# Designing a nanobody against a bacterial transposase

The target is a transposase from Gammaproteobacteria, or possibly one domain of it. The binding site is a mostly helical surface, flanked by loops, where nonpolar and aromatic side chains lie beside charged ones.

Target sequence: MPAEEFIINTYCLIDDLYKELFPNPIRTRGYKPKLSDSEVITMEIVGEWLGYHKDIEIWKYFRRHWFHFFPNIPARTKLASQGASLWSVKQKITERC

Starting nanobody, 125 residues: QVQLVESGGGSVQAGGSLRLSCAASGSTSSLFETGWFRQAPGKEREGVAALRWANDKTYYADSVKGRFTVSLDNAKNTVYLQMNSLKPEDTALYYCAARTALRPLNIDPEDYAYWGQGTQVTVSA

Predicted complex (target, then binder):
Amino acid sequence: MPAEEFIINTYCLIDDLYKELFPNPIRTRGYKPKLSDSEVITMEIVGEWLGYHKDIEIWKYFRRHWFHFFPNIPARTKLASQGASLWSVKQKITERC
Amino acid sequence: QVQLVESGGGSVQAGGSLRLSCAASGSTSSLFETGWFRQAPGKEREGVAALRWANDKTYYADSVKGRFTVSLDNAKNTVYLQMNSLKPEDTALYYCAARTALRPLNIDPEDYAYWGQGTQVTVSA
Repeated sequence: MPAEEFIINTYCLIDDLYKELFPNPIRTRGYKPKLSDSEVITMEIVGEWLGYHKDIEIWKYFRRHWFHFFPNIPARTKLASQGASLWSVKQKITERC
Repeated sequence: QVQLVESGGGSVQAGGSLRLSCAASGSTSSLFETGWFRQAPGKEREGVAALRWANDKTYYADSVKGRFTVSLDNAKNTVYLQMNSLKPEDTALYYCAARTALRPLNIDPEDYAYWGQGTQVTVSA
């Protein structure tokens, strides 16, 4: 499967599941992330599919090759911390797959 | 570059129906979402409906839900807006818009990169 097609299909699946499983906002205060949780989770899944293991590799890959899909990519550390905060969300999404 | 051309506008009496078309051409393979927007004289442009190309998922403004249906003919790169039970308050210049960004499905005009010229819809009482 071409990477473009995989990214699009993964995002659509993840965003649909996210909205079904978490119909209400999971954050009620503090800074609102520039990237949606669906976008962050998609980048991590695609990164694993490509064999990337470090947050900097994932961040560089999407900034270099897929910025038009993800124009709101934040600073690397913010992307990484958002991804780390979503461990329970990712577990629940995986259980539905 | 993506070019969008709307068609199908016109005049109709309240309670009538119209079908708008948005034909996409150019670099259409990366299109993610098409939205319909409208602007009445003296008002700000507002989102009406959106469709995700990959899976035909749709979103509607509350004011049109149940009356308007958006659909895609992928073979023709054309998105349709079927407008039923039209009301005088639906009178506006209707635009289609498209984007490549993978964002949650929405009808916020600021998220759309490509815009058509608009087609006029007039609903008389």

Residues are numbered sequentially along each chain, not by an antibody scheme. All structures and binding effects here are computed, not measured in a laboratory. Each mutant changes the nanobody and is compared with the parent, the best design up to that point.

At the outset, the binder's F32 (CDR1) and L102 (CDR3) lie against nonpolar residues around target I8 and Y11. The binder's R52 and K57 (CDR2) pair with target D16, with R52 also reaching D15, while its R103 (CDR3) pairs with target E39.

## T100S, L105I and I107Y

What consequence do you predict for target engagement from T100S, L105I and I107Y in CDR3?

Result: Probably stronger engagement, and this mutant becomes the parent. S100, like the threonine before it, only grazes target H68 and F69. Position 105 brushes target K19 but no longer D15, and 107 has no lasting contact as either residue. The binder's R103 gains a hydrogen bond to the backbone of target K34, so the loop may sit a little differently, but no single change can take the credit.

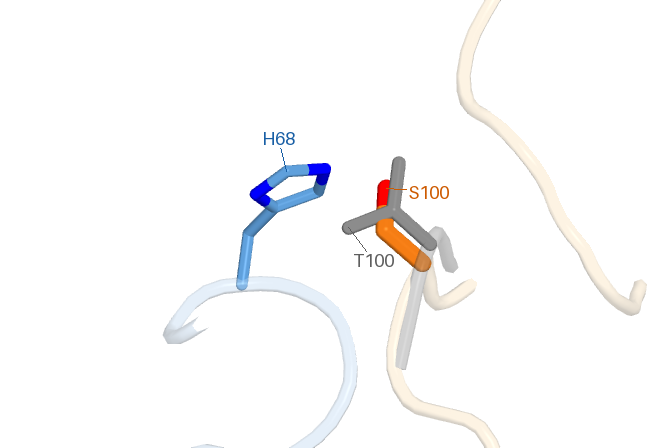
T100S near target H68, with the old side chain in gray, the new one in orange and target residues in blue. Here and below, any dashes link polar atoms that lie close in one sampled model; the description keeps to bonds found in a majority of the models.

## P104G

Does P104G in CDR3 weaken or strengthen binding to the target?

Result: It greatly weakens predicted binding. The parent's P104 rests on target S36, whereas the glycine mutant has no reliable pose. Proline restricts the backbone and glycine frees it, so the change plausibly removes both a contact and a brace for the neighboring L102 and R103.

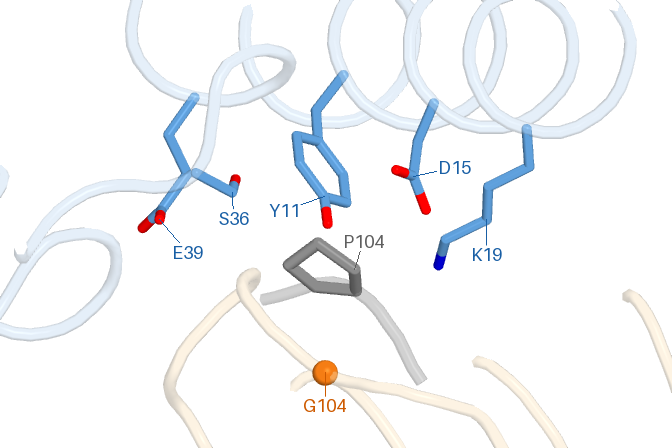
P104G with target Y11, D15, K19, S36 and E39.

## L102R and P104N

Relative to the parent, is the CDR3 mutant with L102R and P104N a tighter or a looser binder?

Result: Far looser in the prediction, with no dependable placement on the target. The parent's L102 nestles against target Y11, F69 and F70 and forms a backbone-to-backbone hydrogen bond with F69. Arginine would bring a charge into that aromatic pocket, while asparagine gives up the proline ring beside target S36. Either could be responsible.

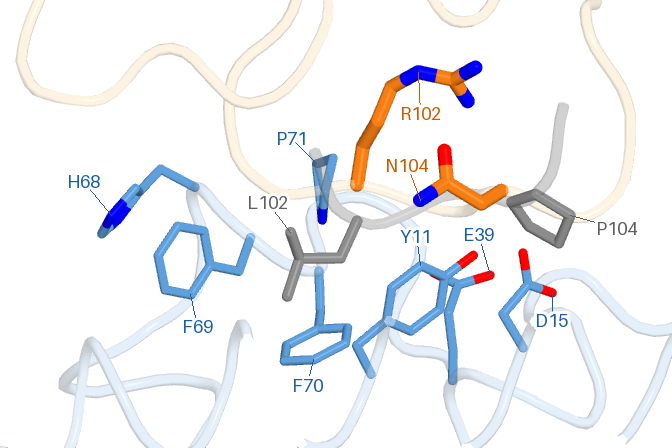
L102R and P104N laid onto the parent's pose, with target Y11, D15, E39, H68, F69, F70 and P71.

## L102W and R103S

How do you expect L102W and R103S in CDR3 to affect target engagement?

Result: Probably much weaker engagement, and the pose becomes uncertain. Tryptophan is nonpolar but may be too bulky for the leucine's pocket. Serine cannot reproduce R103's salt bridge with target E39 and is unlikely to reach the backbone of target K34. The effects of the two changes cannot be separated.

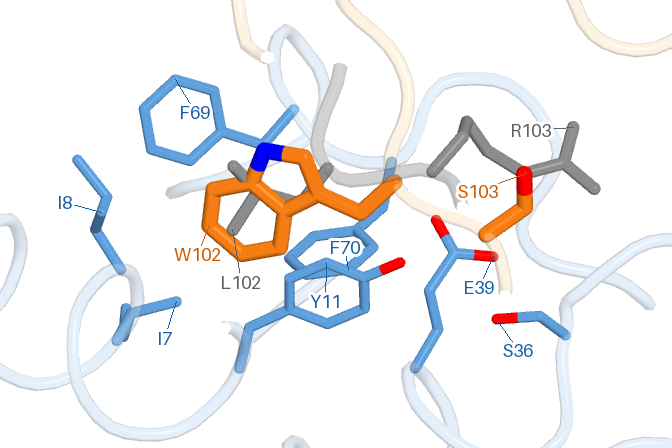
L102W and R103S with target I7, I8, Y11, S36, E39, F69 and F70.

## R52K and N55L

Do R52K and N55L in CDR2 weaken or strengthen binding?

Result: They sharply weaken modelled binding, leaving no trustworthy pose. The parent's R52 forms salt bridges with target D15 and D16, despite the like charge of target K19 nearby, and its N55 just skims target C12. Lysine keeps the charge but lacks arginine's broad, flat hydrogen-bonding group. That may matter, although the leucine could also be at fault.

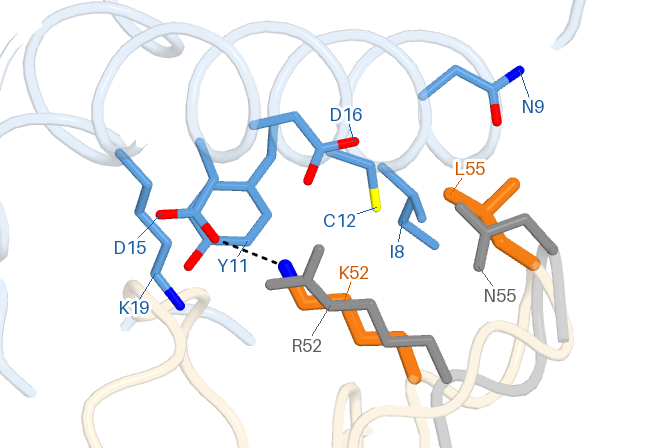
R52K and N55L with target I8, N9, Y11, C12, D15, D16 and K19.

## F32L, A101G and P104N

Is the mutant with F32L in CDR1 and A101G and P104N in CDR3 tighter or looser than the parent?

Result: It is predicted to be much looser, and cannot be placed with confidence. In the parent, F32 covers target I8, Y11 and C12, A101 meets target P71, and P104 meets target S36. Trimming the first two side chains and removing the proline probably costs both packing and loop rigidity, in unknown shares.

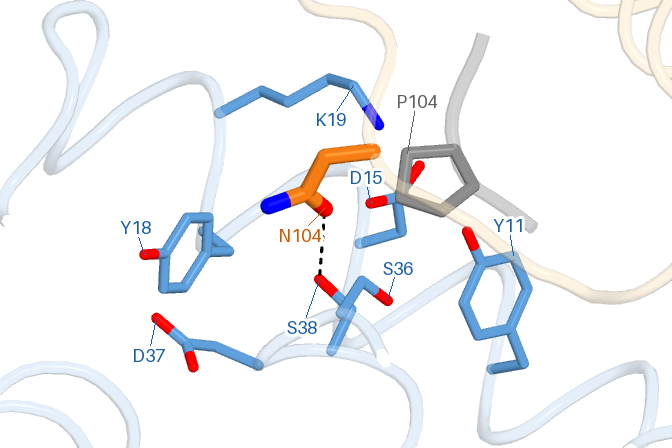
P104N with target Y11, D15, Y18, K19, S36, D37 and S38.

## R52M, R103I and P104K

What do you predict for engagement with R52M in CDR2 and R103I and P104K in CDR3?

Result: Probably far weaker engagement, with no credible pose. Methionine and isoleucine cannot make the arginines' salt bridges to target D15, D16 and E39. The new lysine restores a positive charge, but at the expense of the proline. Every mutant lacking P104 has fared badly, although only P104G tests that position alone.

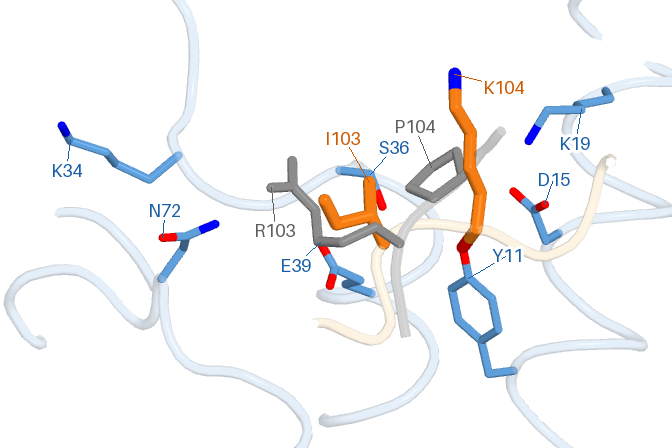
R103I and P104K with target Y11, D15, K19, K34, S36, E39 and N72.

## E33L

Does E33L in CDR1 weaken or strengthen binding?

Result: It strengthens predicted binding, and E33L is carried forward. Neither side chain makes steady contact with the target, so the effect is presumably indirect, perhaps through loop packing or the removal of a negative charge near an acidic surface. The binder's L102 now packs against target I8. Meanwhile its R103 loses the links to target K34 and E39, which suggests that they are dispensable.

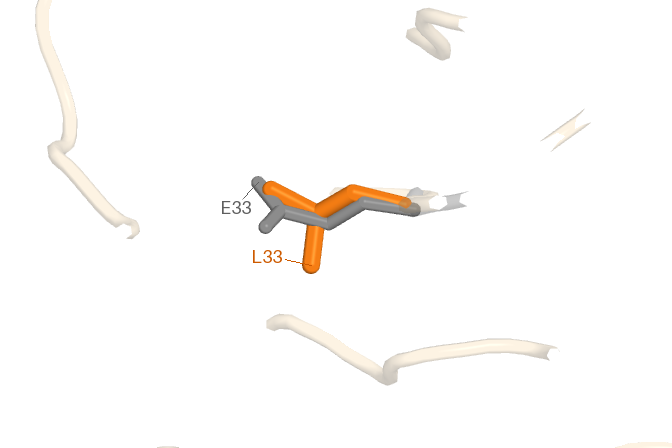
E33L, with no target residue close enough to be drawn.

## F32L

Relative to the parent, is the mutant with only F32L in CDR1 a tighter or a looser binder?

Result: Much looser, as modelled. Phenylalanine spans target I8, Y11 and C12, while leucine keeps I8 and shifts to target F69. A new hydrogen bond from the binder's N55 to target D16 does not compensate. Being nonpolar seems insufficient here: the flat ring probably fits the surface at target Y11 and C12 better than a branched chain.

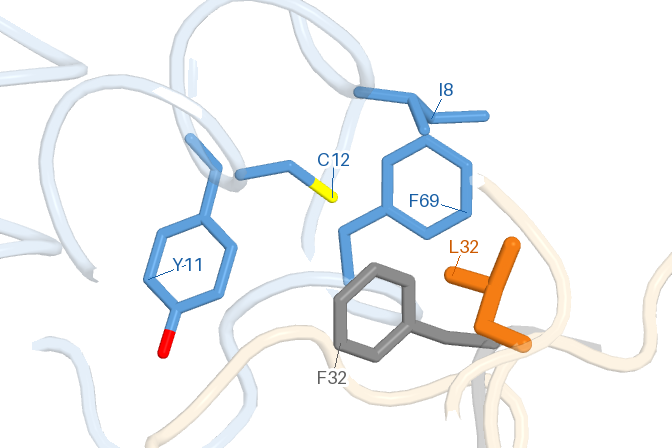
F32L with target I8, Y11, C12 and F69.

## S30R and R52W

What consequence do you expect from S30R in CDR1 and R52W in CDR2?

Result: Probably much weaker engagement. W52 lies against target I8 and C12 but cannot form arginine's salt bridges with target D15 and D16. Position 30 stays marginal, brushing target I8 instead of F69. CDR1 also rearranges: the binder's F32 loses its packing, and its L31 settles on target E4, I8 and F69. The new contacts appear to be a poor exchange, whichever change drives the shift.

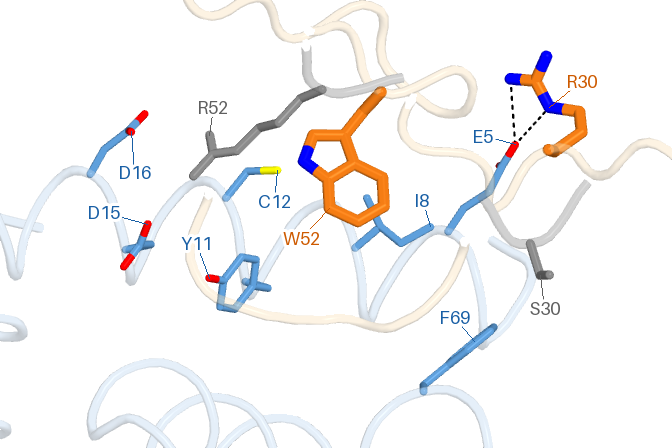
R52W and S30R with target E5, I8, Y11, C12, D15, D16 and F69.

## S100H and A113D

Do S100H and A113D in CDR3 weaken or strengthen binding?

Result: They strengthen computed binding, and both pass into the parent. Serine hardly reaches target H68 and F69, whereas the larger histidine packs against H68. Position 113 has no steady target contact before or after. The added packing is the visible explanation, though an indirect contribution from D113 remains possible.

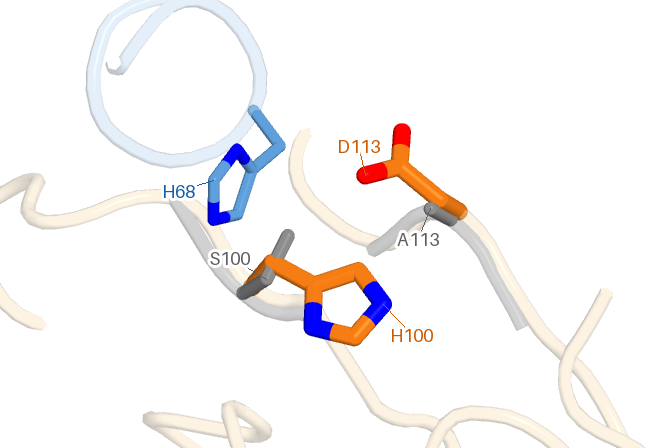
S100H and A113D with target H68.

## F32H

Is the CDR1 mutant F32H a tighter or a looser binder than the parent?

Result: Looser in the prediction, though the loss is smaller than with F32L. Histidine stays on target Y11 but gives up I8 and C12. The binder's L102 gains a backbone hydrogen bond to target Y11 and loses its packing on target I7. A flat ring seems to preserve part of phenylalanine's role, but this smaller, more polar one covers less of the patch.

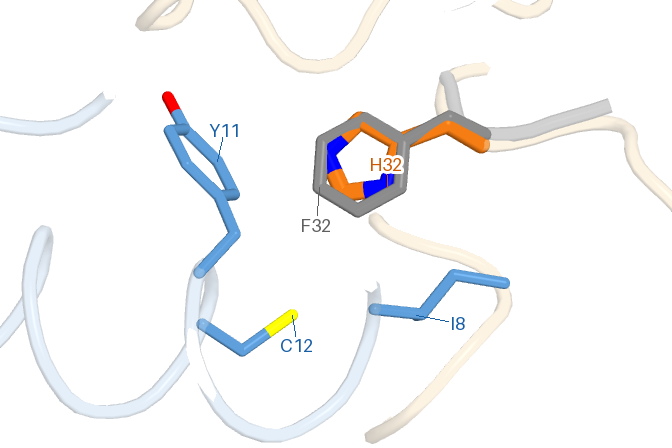
F32H with target I8, Y11 and C12.

## R52F

What do you predict R52F in CDR2 does to target engagement?

Result: Probably far weaker engagement, with no reliable pose. Arginine both packs on target C12 and pairs with target D15 and D16. Phenylalanine could offer packing but nothing for the carboxylates. This single change shows that position 52 matters in itself, and the earlier R52K mutant hints that charge alone may not suffice.

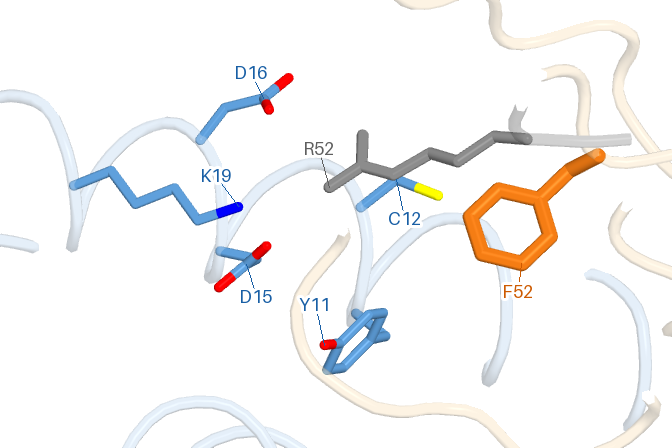
R52F with target Y11, C12, D15, D16 and K19.

## N55Y and H100V

Do N55Y in CDR2 and H100V in CDR3 weaken or strengthen binding?

Result: They strengthen predicted binding, making this mutant the parent. Where asparagine only grazes target C12, tyrosine packs against it and hydrogen-bonds to target N9. V100 trades histidine's contact with target H68 for nonpolar packing on target F69. The binder's F32 loses target I8, and its R52 loses the salt bridge to target D15 but also escapes the like charge of target K19. Either change, or both, may supply the gain.

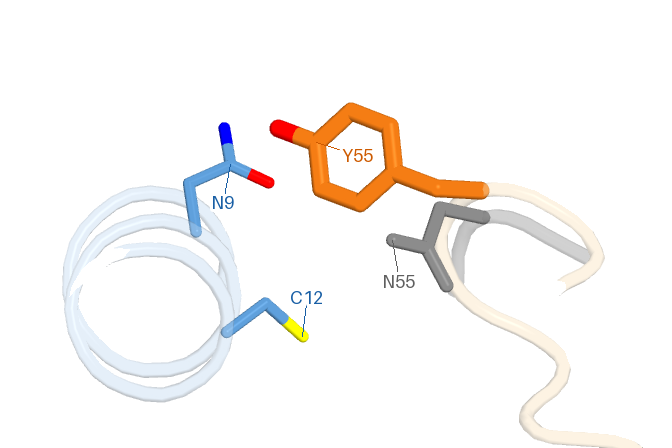
N55Y with target N9 and C12.

## L102M

Relative to the parent, is the CDR3 mutant L102M a tighter or a looser binder?

Result: Far looser, by prediction. Methionine touches the same target residues as leucine, namely I7, I8, Y11, F69 and F70, and keeps the backbone hydrogen bond with F69. The contacts therefore do not explain the loss. Leucine's branched, less flexible shape may simply fill the pocket better.

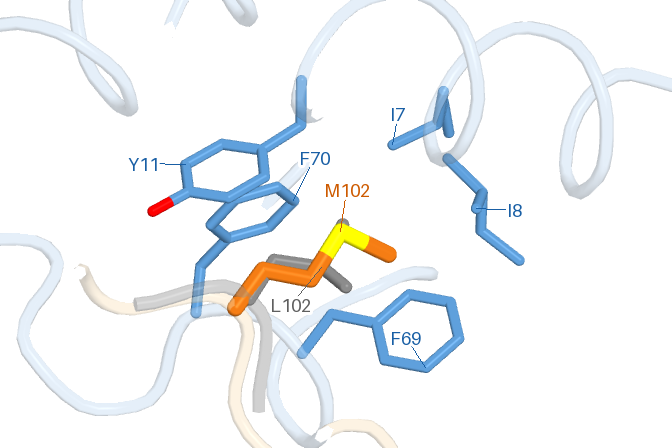
L102M with target I7, I8, Y11, F69 and F70.

## R52Q, Y55F and K57T

How do you expect R52Q, Y55F and K57T in CDR2 to affect engagement?

Result: Probably much weaker engagement, and the placement is again uncertain. Glutamine and threonine remove the positive charges that pair with target D16, and phenylalanine lacks the hydroxyl that likely bonds to target N9. The loss of R52 may be enough, given R52F, so the separate worth of Y55 and K57 remains open.

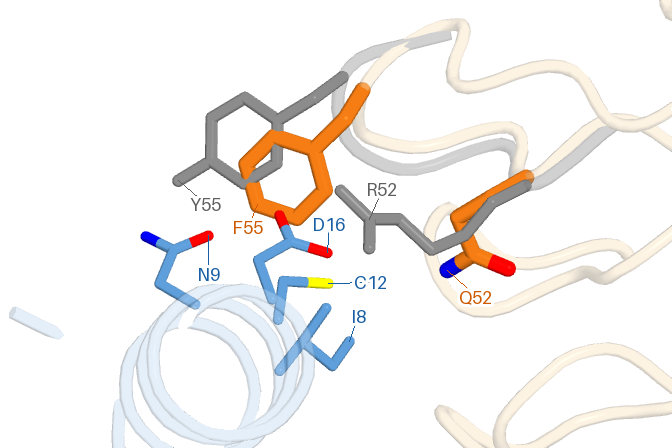
Y55F and R52Q laid onto the parent's pose, with target I8, N9, C12 and D16.

## The final design

The best design is the mutant that introduces N55Y and H100V. Relative to the start, it carries E33L, N55Y, T100V, L105I, I107Y and A113D. Its predicted binding is far better than the starting nanobody's, and its interface is modelled with confidence.

Final sequence: QVQLVESGGGSVQAGGSLRLSCAASGSTSSLFLTGWFRQAPGKEREGVAALRWAYDKTYYADSVKGRFTVSLDNAKNTVYLQMNSLKPEDTALYYCAARVALRPINYDPEDYDYWGQGTQVTVSA

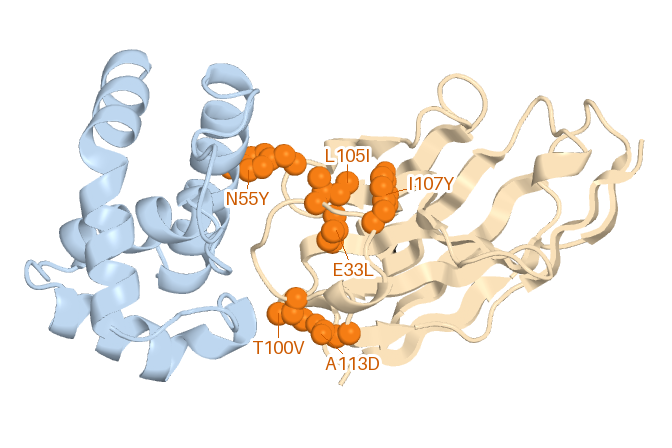
The whole final complex, with the target in pale blue, the binder in pale orange and the side chains that differ from the start as orange spheres.

## What this target wants from a binder

The predictions favor a closely fitted nonpolar core. On the binder, that means leucine at 102, set among target I7, I8, Y11, F69 and F70 with its backbone bonded to F69, and phenylalanine at 32, over target Y11 and C12. They also favor proline at 104, against target S36, and arginine at 52, paired with target D16. The binder's K57 on target D16, A101 on target P71 and R103 with its backbone bond to target Y11 complete this arrangement, though none is tested alone.

The predicted gains come from around that core. Tyrosine at binder position 55 reaches target N9 and C12, and valine at 100 meets target F69, although the two are supported only as a pair. Leucine at 33 helps without steady target contact.

The predictions argue against loosening CDR3 at 104, removing the arginine at 52, or replacing F32 or L102, even with side chains as similar as leucine for the first or methionine for the second.